Changing side chains on a minibinder against ATP synthase subunit delta

The site on this target, ATP synthase subunit delta from Chloroflexota, mixes greasy side chains with charged and polar ones across helices, strands and loops. The chemical problem was to bury nonpolar surface with a 67-residue minibinder without leaving polar groups stripped of both water and partners. All structures and outcomes here came from computation, and no affinity was measured.

Target sequence: MALGRSGARYAQALFELASQESNYEGWLNELIEVQEVLSNQDFKNLLNHAEVSVEQKHSAVEEAFNDNHQMIKNLVLLLIKNSATDCINDLVENYENLLDIHFGRQRIEVTTAVALDAAQITSMTEVVRQIVDKEVVLDSHVDESIIGGVVIRIGDQLLDGSIKTQLNDMRKAIKSGVI

Starting binder: SLSPEEREKQREQLYEIAKHELKLLGYVEEEPEILAAHPENLKTFEPEEFSDEELEEVARQIRDGPN

Structure prediction before any mutation:
């Protein structure tokens, strides 16, 4: 039995259907909504519960996703049927990657201890755009555990300028006797 | 159409400029080091290959609903 944790086949099939309806971004937005709903443990337990009937699960999906496209609802039902609701995060990531390839976009993920303001986002986006000759999508995240500084992911490269990492590097140097 | 060497230089330039901008914006007091990322964060996306038959069946169930 395959573990069913890969969302790649679902994402590829959905992307093919999105191309036929020219609604790539709209379906990404709906997938993100699905991801948020499925992140709720009580809802996830309901959909995976052996004593909840298929009819009750389908009613819950219809109520939760009433305003969503029917194909998105069908995707959720298919995930339930295949016991693959846990792959939703991988599914969304795969779909986003397919979009980026299709539209020639460079995704940049920036993590800071405090939120960036609009001017900071605009400045960083413009710098990267000058370099990569692509449309740039900047995703800003907050993670107070890095203490300060920034962590930037550009494609497959990570630039980690966080204070957390600097402190860990100092700890390793002290333990090894270099200091 | 960039050669592998030109692509590597472009990536290095991107990282140097990003470090410079972060320094000007006050996020970094020292130049950050480029670290090897975890495999899940650094791998270039390459779409997994599935047979046409498998993808068509999944697409059918999305379009028409699961059996």
């Amino acid at each position: 039995m395959a573990l069913g944790r890969s969302g790649a086949r679902y994402a590829q099939a959905l992307f093919e259907l999105a191309s036929q309806e020219s609604n790539y971004e709209g379906w990404l937005n709906e997938l993100i909504e699905v991801q948020e709903v499925l992140s709720n443990q009580d809802f996830k337990n309901l959909l995976n519960h052996a004593e909840v009937s298929v009819e009750q699960k389908h009613s819950a999906v219809e109520e939760a996703f009433n305003d969503n496209h029917q194909m998105i609802k069908n995707l959720v039902l298919l995930l339930i049927k295949n016991s693959a609701t846990d792959c939703i995060n991988d599914l969304v990531e795969n779909y986003e990657n397919l979009l980026d390839i299709h539209f020639g976009r460079q995704r940049i993920e920036v993590t800071t201890a405090v939120a960036l303001d609009a001017a900071q986002i605009t400045s960083m986006t413009e710098v990267v755009r000058q370099i990569v000759d692509k449309e740039v999508v900047l995703d800003s995240h907050v993670d107070e555990s890095i203490i300060g500084g920034v962590v930037i992911r550009i494609g497959d490269q990570l630039l980690d300028g966080s204070i957390k990492t600097q402190l860990n590097d100092m700890r390793k140097a002290i333990k090894s006797g270099v200091i | 159409s960039l050669s592998p060497e030109e692509r590597e230089k472009q990536r290095e330039q991107l990282y140097e400029i990003a470090k410079h901008e972060l320094k000007l914006l006050g996020y970094v007091e020292e130049e950050p080091e480029i670290l090897a990322a975890h495999p899940e964060n650094l791998k270039t996306f390459e779409p997994e290959e599935f047979s046409d038959e498998e993808l068509e069946e999944v697409a059918r169930q999305i379009r028409d609903g699961p059996n």

The calculation could not place the starting binder on the target with confidence. Each mutant was built from the incumbent, the best design up to that point, and compared with it. Every change was made in the binder.

1. E30->R, in helix 2, was predicted to be tolerated but brought no gain. It reversed a charge, yet the arginine found no lasting partner on the target, which may explain why the sign mattered so little. The starting design remained the incumbent.

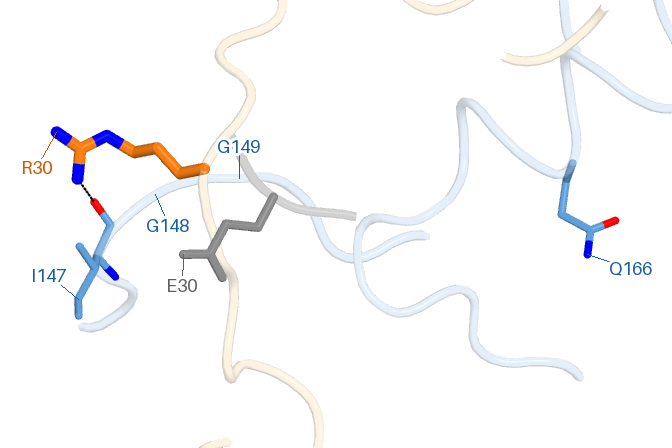
E30->R near target G148, G149 and Q166, with the old side chain in gray, the new one in orange and target residues in blue. Dashes in these pictures mark polar contacts in a single prediction; some don't hold up in repeat predictions, and the text doesn't count them.

2. L14->V and K23->I, both in helix 1, had a neutral predicted effect and were not kept. One shortened a hydrophobic side chain, and the other replaced a charge with hydrocarbon. The placement stayed too uncertain to assign contacts to either.

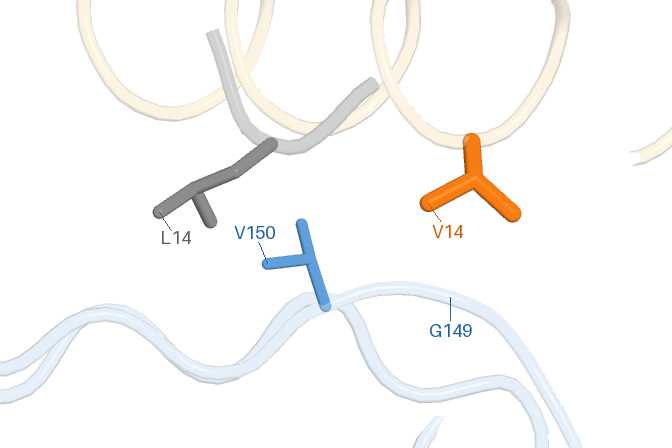
L14->V near target G149 and V150, with the old binder laid onto the new pose.

3. The calculation was indifferent to Y15->F in helix 1 combined with T44->I in the binder's strand. Each change removed a hydroxyl, making the side chain more hydrophobic, but no reliable docking emerged. Both were dropped.

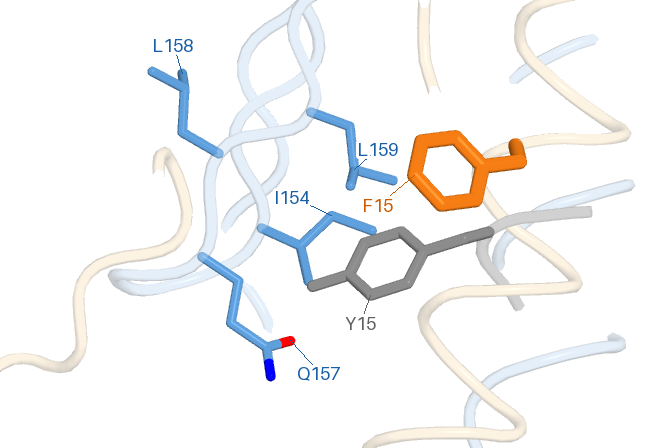
Y15->F with target I154, Q157, L158 and L159.

4. E33->L, in helix 2, was predicted to bind about as well as the incumbent, which stayed. Leucine suits a helix and is easier to bury than glutamate, but the model still offered no dependable position for it against the target.

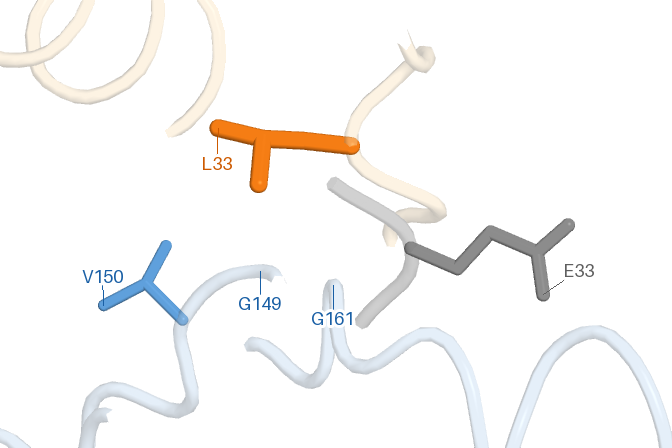
E33->L near target G149, V150 and G161, with the old binder laid onto the new pose.

5. F50->I in a loop, together with L55->A in helix 3, was disfavored by the calculation and discarded. Both changes removed hydrophobic bulk, which can weaken an interface or the binder's own fold. With neither design firmly placed, contacts could not explain the loss.

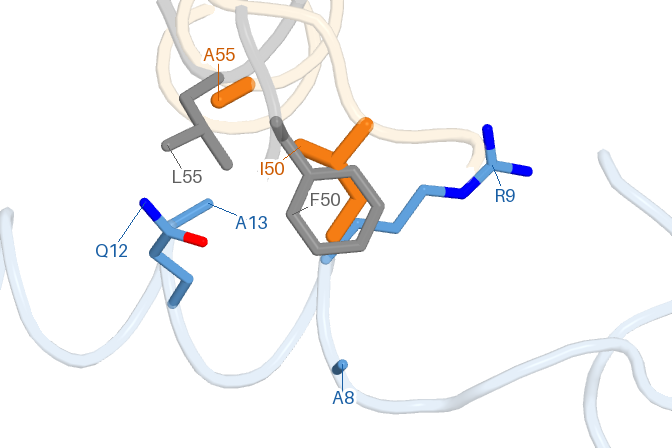
F50->I and L55->A with target A8, R9, Q12 and A13.

6. For R11->T and L22->I, both in helix 1, the predicted effect was negligible. The threonine made no consistent contact, while the isoleucine lay against target V150. That was a sensible pairing of aliphatic side chains, but the mutant did not displace the incumbent.

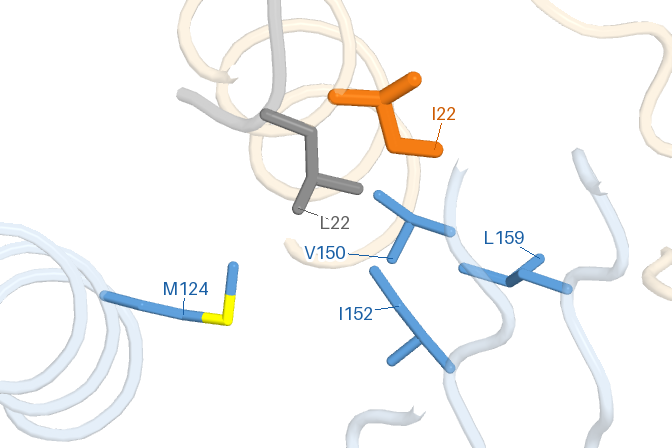
L22->I with target M124, V150, I152 and L159.

7. P66->S, in the loop near the C terminus, was neither favored nor disfavored by the calculation. Serine freed the backbone from the proline ring and added a hydroxyl, but the binder's position remained unresolved. Proline was retained.

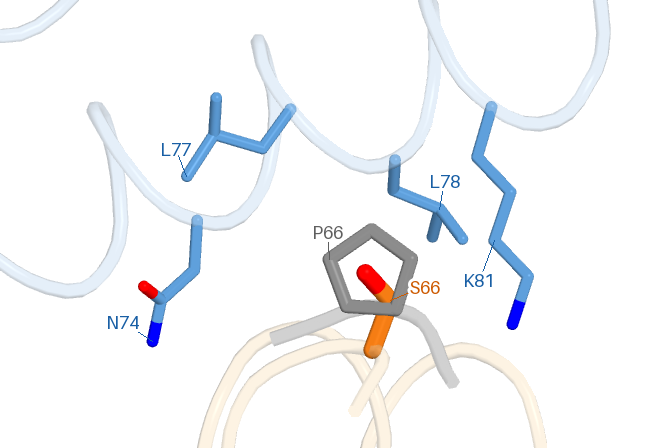
P66->S with target N74, L77, L78 and K81.

8. Two loop changes, Y27->W and F45->Y, were predicted to be tolerated, with no benefit. Both preserved aromatic character, one enlarging the ring system and the other adding a hydroxyl. No trustworthy contacts could be read, and neither was carried forward.

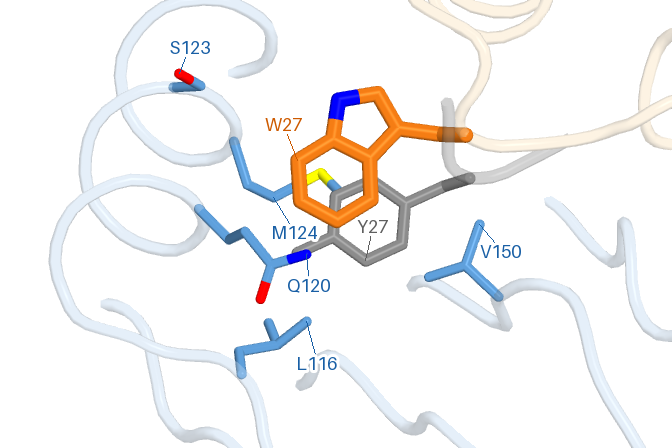
Y27->W near target L116, Q120, M124 and V150, with the old binder laid onto the new pose.

9. K19->F with L25->H left predicted binding essentially unchanged. The pair made helix 1 greasier at one position and more polar at another, without settling the binder on the target. The starting design was still the incumbent.

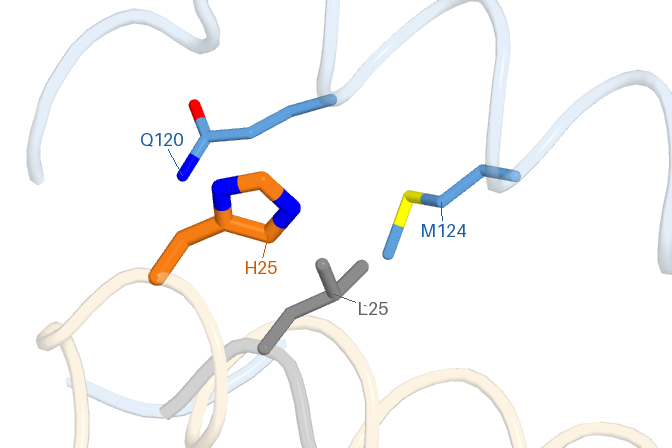
L25->H with target Q120 and M124.

10. L14->V and E21->L, both in helix 1, were strongly favored by the calculation. Where the placement had been uncertain, binder V14 now rested on target Q157 and L159, and binder L21 on target M124 and I152. Burying glutamate against methionine and isoleucine would cost its hydration and offer no countercharge, whereas leucine matches such neighbors. Since L14->V had brought no gain in mutant 2, E21->L was the likelier cause, but it was never tested alone and the two may have cooperated. This mutant became the incumbent.

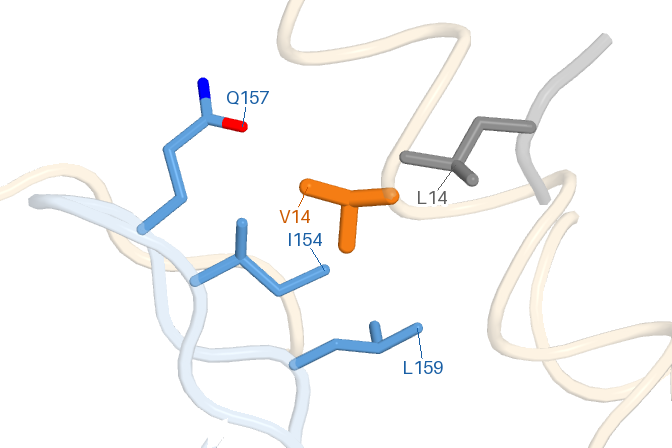
L14->V with target I154, Q157 and L159, with the old binder laid onto the new pose.

11. The mutant with Y15->V in helix 1 and F45->G in a loop was predicted to bind worse. Binder Y15 had covered target L159, which valine only grazed. Binder F45 had lain against target D156 and L158 and formed a main-chain hydrogen bond with D156; glycine kept just a faint touch on D156. The backbone bond from binder N41 to target D160 also disappeared. Losing both rings and making the backbone more flexible plausibly loosened the pairing along this stretch, despite a new salt bridge from binder R7 to target D156. The incumbent was kept.

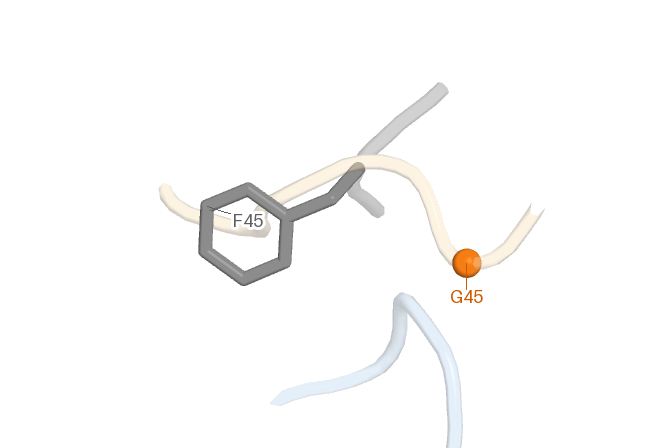
F45->G, with the old binder laid onto the new pose and no target residue close enough to be drawn.

12. P66->E was predicted to be tolerated, without advantage, and was not adopted. The proline had sat on target L77 and L78, with a hydrogen bond from its backbone to target K81. Glutamate touched L77 and K81 but formed no salt bridge, and the bonds to K81 from binder positions 61 and 66 were lost. These terminal contacts apparently contributed little.

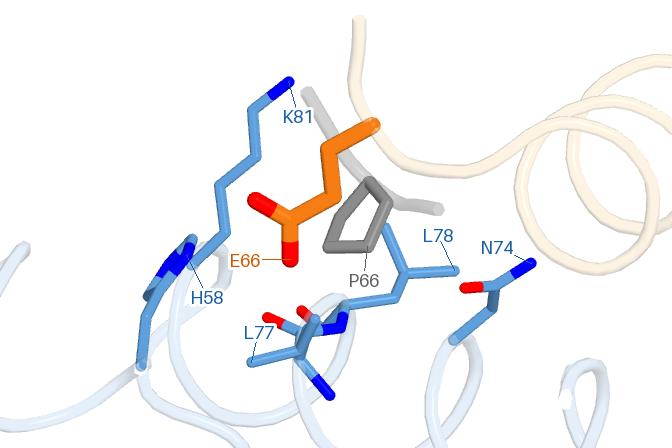
P66->E with target N74, L77, L78 and K81.

13. I17->P in helix 1 and I34->D in helix 2 were predicted to be severely damaging. Binder I17 had nestled among target V128, I131 and I154, while proline reached only I131. Binder Q13 also lost its hold on target I131, and binder V14 its contact with target L159. Position 34 went from brushing target Q166 to having no persistent contact. Proline lacks the amide hydrogen that a helix needs, so distortion of helix 1 was a reasonable inference, although the aspartate may have contributed. Both were rejected.

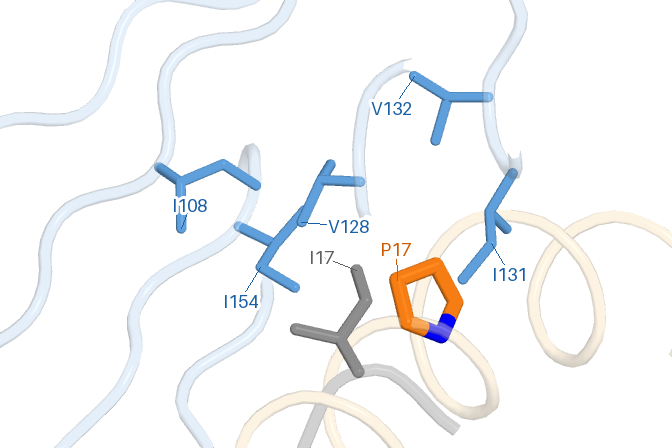
I17->P with target I108, V128, I131, V132 and I154.

14. The predicted effect of P66->G was neutral. Glycine only skimmed target N74, L78 and K81, giving up proline's closer fit, and binder Q61 again lost its bond to K81. Elsewhere, binder L24 met target V127. As with glutamate, the result suggested that little depended on the side chain at 66. The incumbent stood.

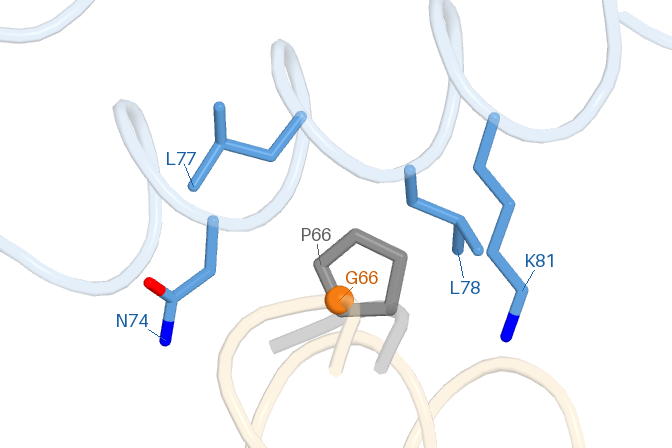
P66->G with target N74, L77, L78 and K81.

15. V14->A in helix 1 and E40->F in a loop came out level with the incumbent in the calculation. Alanine still touched target Q157 and L159, as valine had. Phenylalanine replaced a carboxylate that lay close to the like charge of target D169, and spread over target L159, D160 and G161. Removing a repulsion while adding contact looked helpful, but any gain may have been offset by the smaller residue at 14. Neither change was kept.

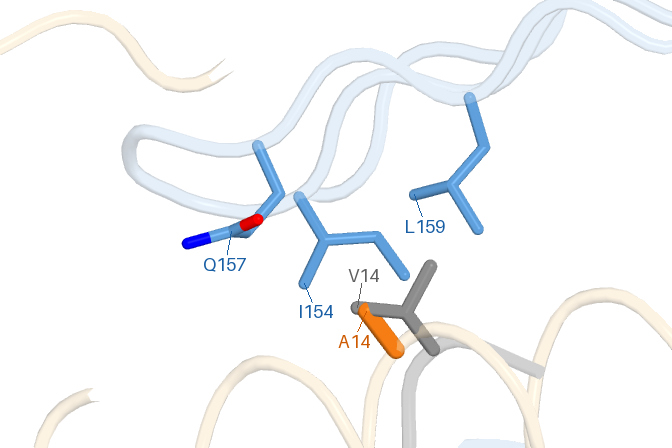
V14->A with target I154, Q157 and L159.

16. L22->Y in helix 1 with I34->S in helix 2 was predicted to bind no better and no worse. Tyrosine preserved leucine's contact with target V150 and added a hydrogen bond to the backbone of target G161. Serine lost the marginal contact with target Q166, and binder L25 came away from target M124. A new hydrogen bond replaces one made to water, so it need not bring a net gain. The incumbent was unchanged.

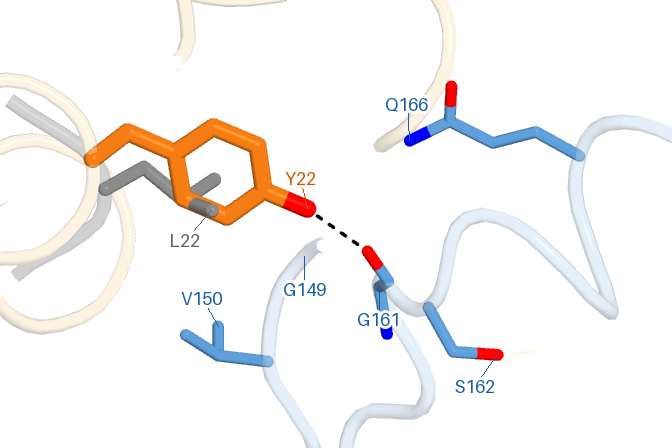
L22->Y with target G149, V150, G161 and Q166.

17. V28->T in a loop and L42->W in the binder's strand were predicted to be advantageous. Position 28 had no stable target contact before or after. Leucine at 42 had touched target L159, whereas the broad indole covered both L158 and L159. Helix 1 also resettled: binder Q10 bonded to the backbone of target D156 and binder V14 reached target I152, while binder Q13 and I17 lost interactions with target I131. Wider hydrophobic coverage by tryptophan was the more evident explanation, though no mutant separated the changes. Both entered the new incumbent.

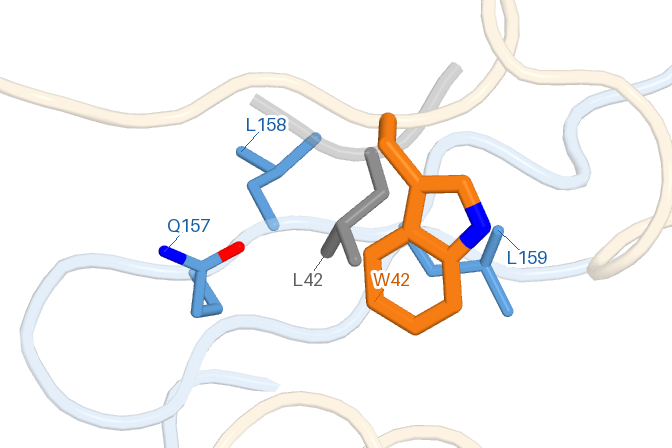
L42->W with target Q157, L158 and L159.

18. For I17->L, in helix 1, the predicted effect was positive. Isoleucine had contacted target I108, M124, V128, I152 and I154, and leucine kept only V128 and I152, so broader contact was not the reason. Elsewhere, binder K9 gained a salt bridge with target D133 and binder Q13 recovered its bond to the backbone of target I131, although binder L21 left target L116. Leucine branches farther from the backbone and favors a helix more than isoleucine does, and far more than proline, so it may have seated helix 1 better. The change was kept.

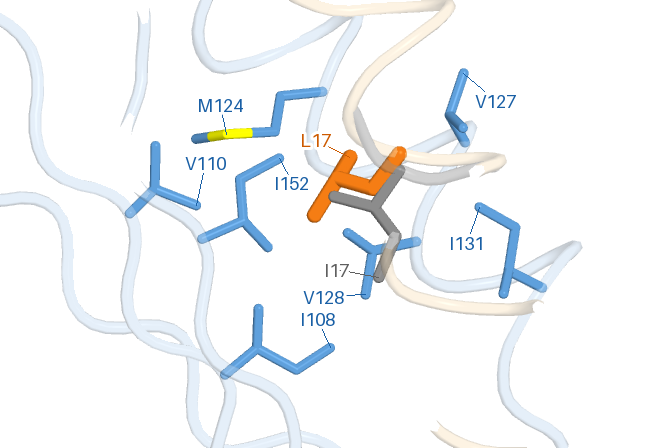
I17->L with target I108, M124, V128, I131 and I152.

Mutant 18 was the best design overall. It carried L14->V, I17->L, E21->L, V28->T and L42->W, had a confidently modelled interface, and was predicted to bind far better than the start.

Final binder: SLSPEEREKQREQVYELAKHLLKLLGYTEEEPEILAAHPENWKTFEPEEFSDEELEEVARQIRDGPN

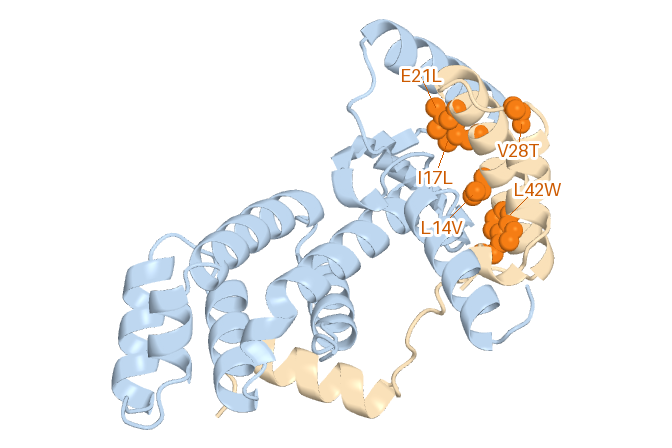
The whole final complex, with the target in pale blue, the binder in pale orange and the side chains that differ from the start as orange spheres.

The predictions favored, above all, an aliphatic face on helix 1. Valine at binder position 14 and leucines at 17 and 21 together covered target V110, M124, V128, I152, I154 and L159. Polar residues lined this patch, with binder R7 and K9 forming salt bridges to target D156 and D133, although their own contributions were not tested.

The favored designs also paired binder N41, K43 and F45 with the backbone of target D160, L158 and D156, and placed large hydrophobic rings at 42 and 45. In the final model, binder F50 and L55 lay against target R9, and binder I62 against target L14, L17, M71 and L75, extending the interface onto the target's helices.

The calculations argued against glutamate at 21, proline within helix 1, and shrinking the side chains at 15 and 45 or at 50 and 55, though each warning came from paired changes. Varying position 66 or reversing the charge at 30 offered no predicted gain. This target appeared to want a regular helix with well-shaped nonpolar side chains, beside a strand that keeps its backbone hydrogen bonds.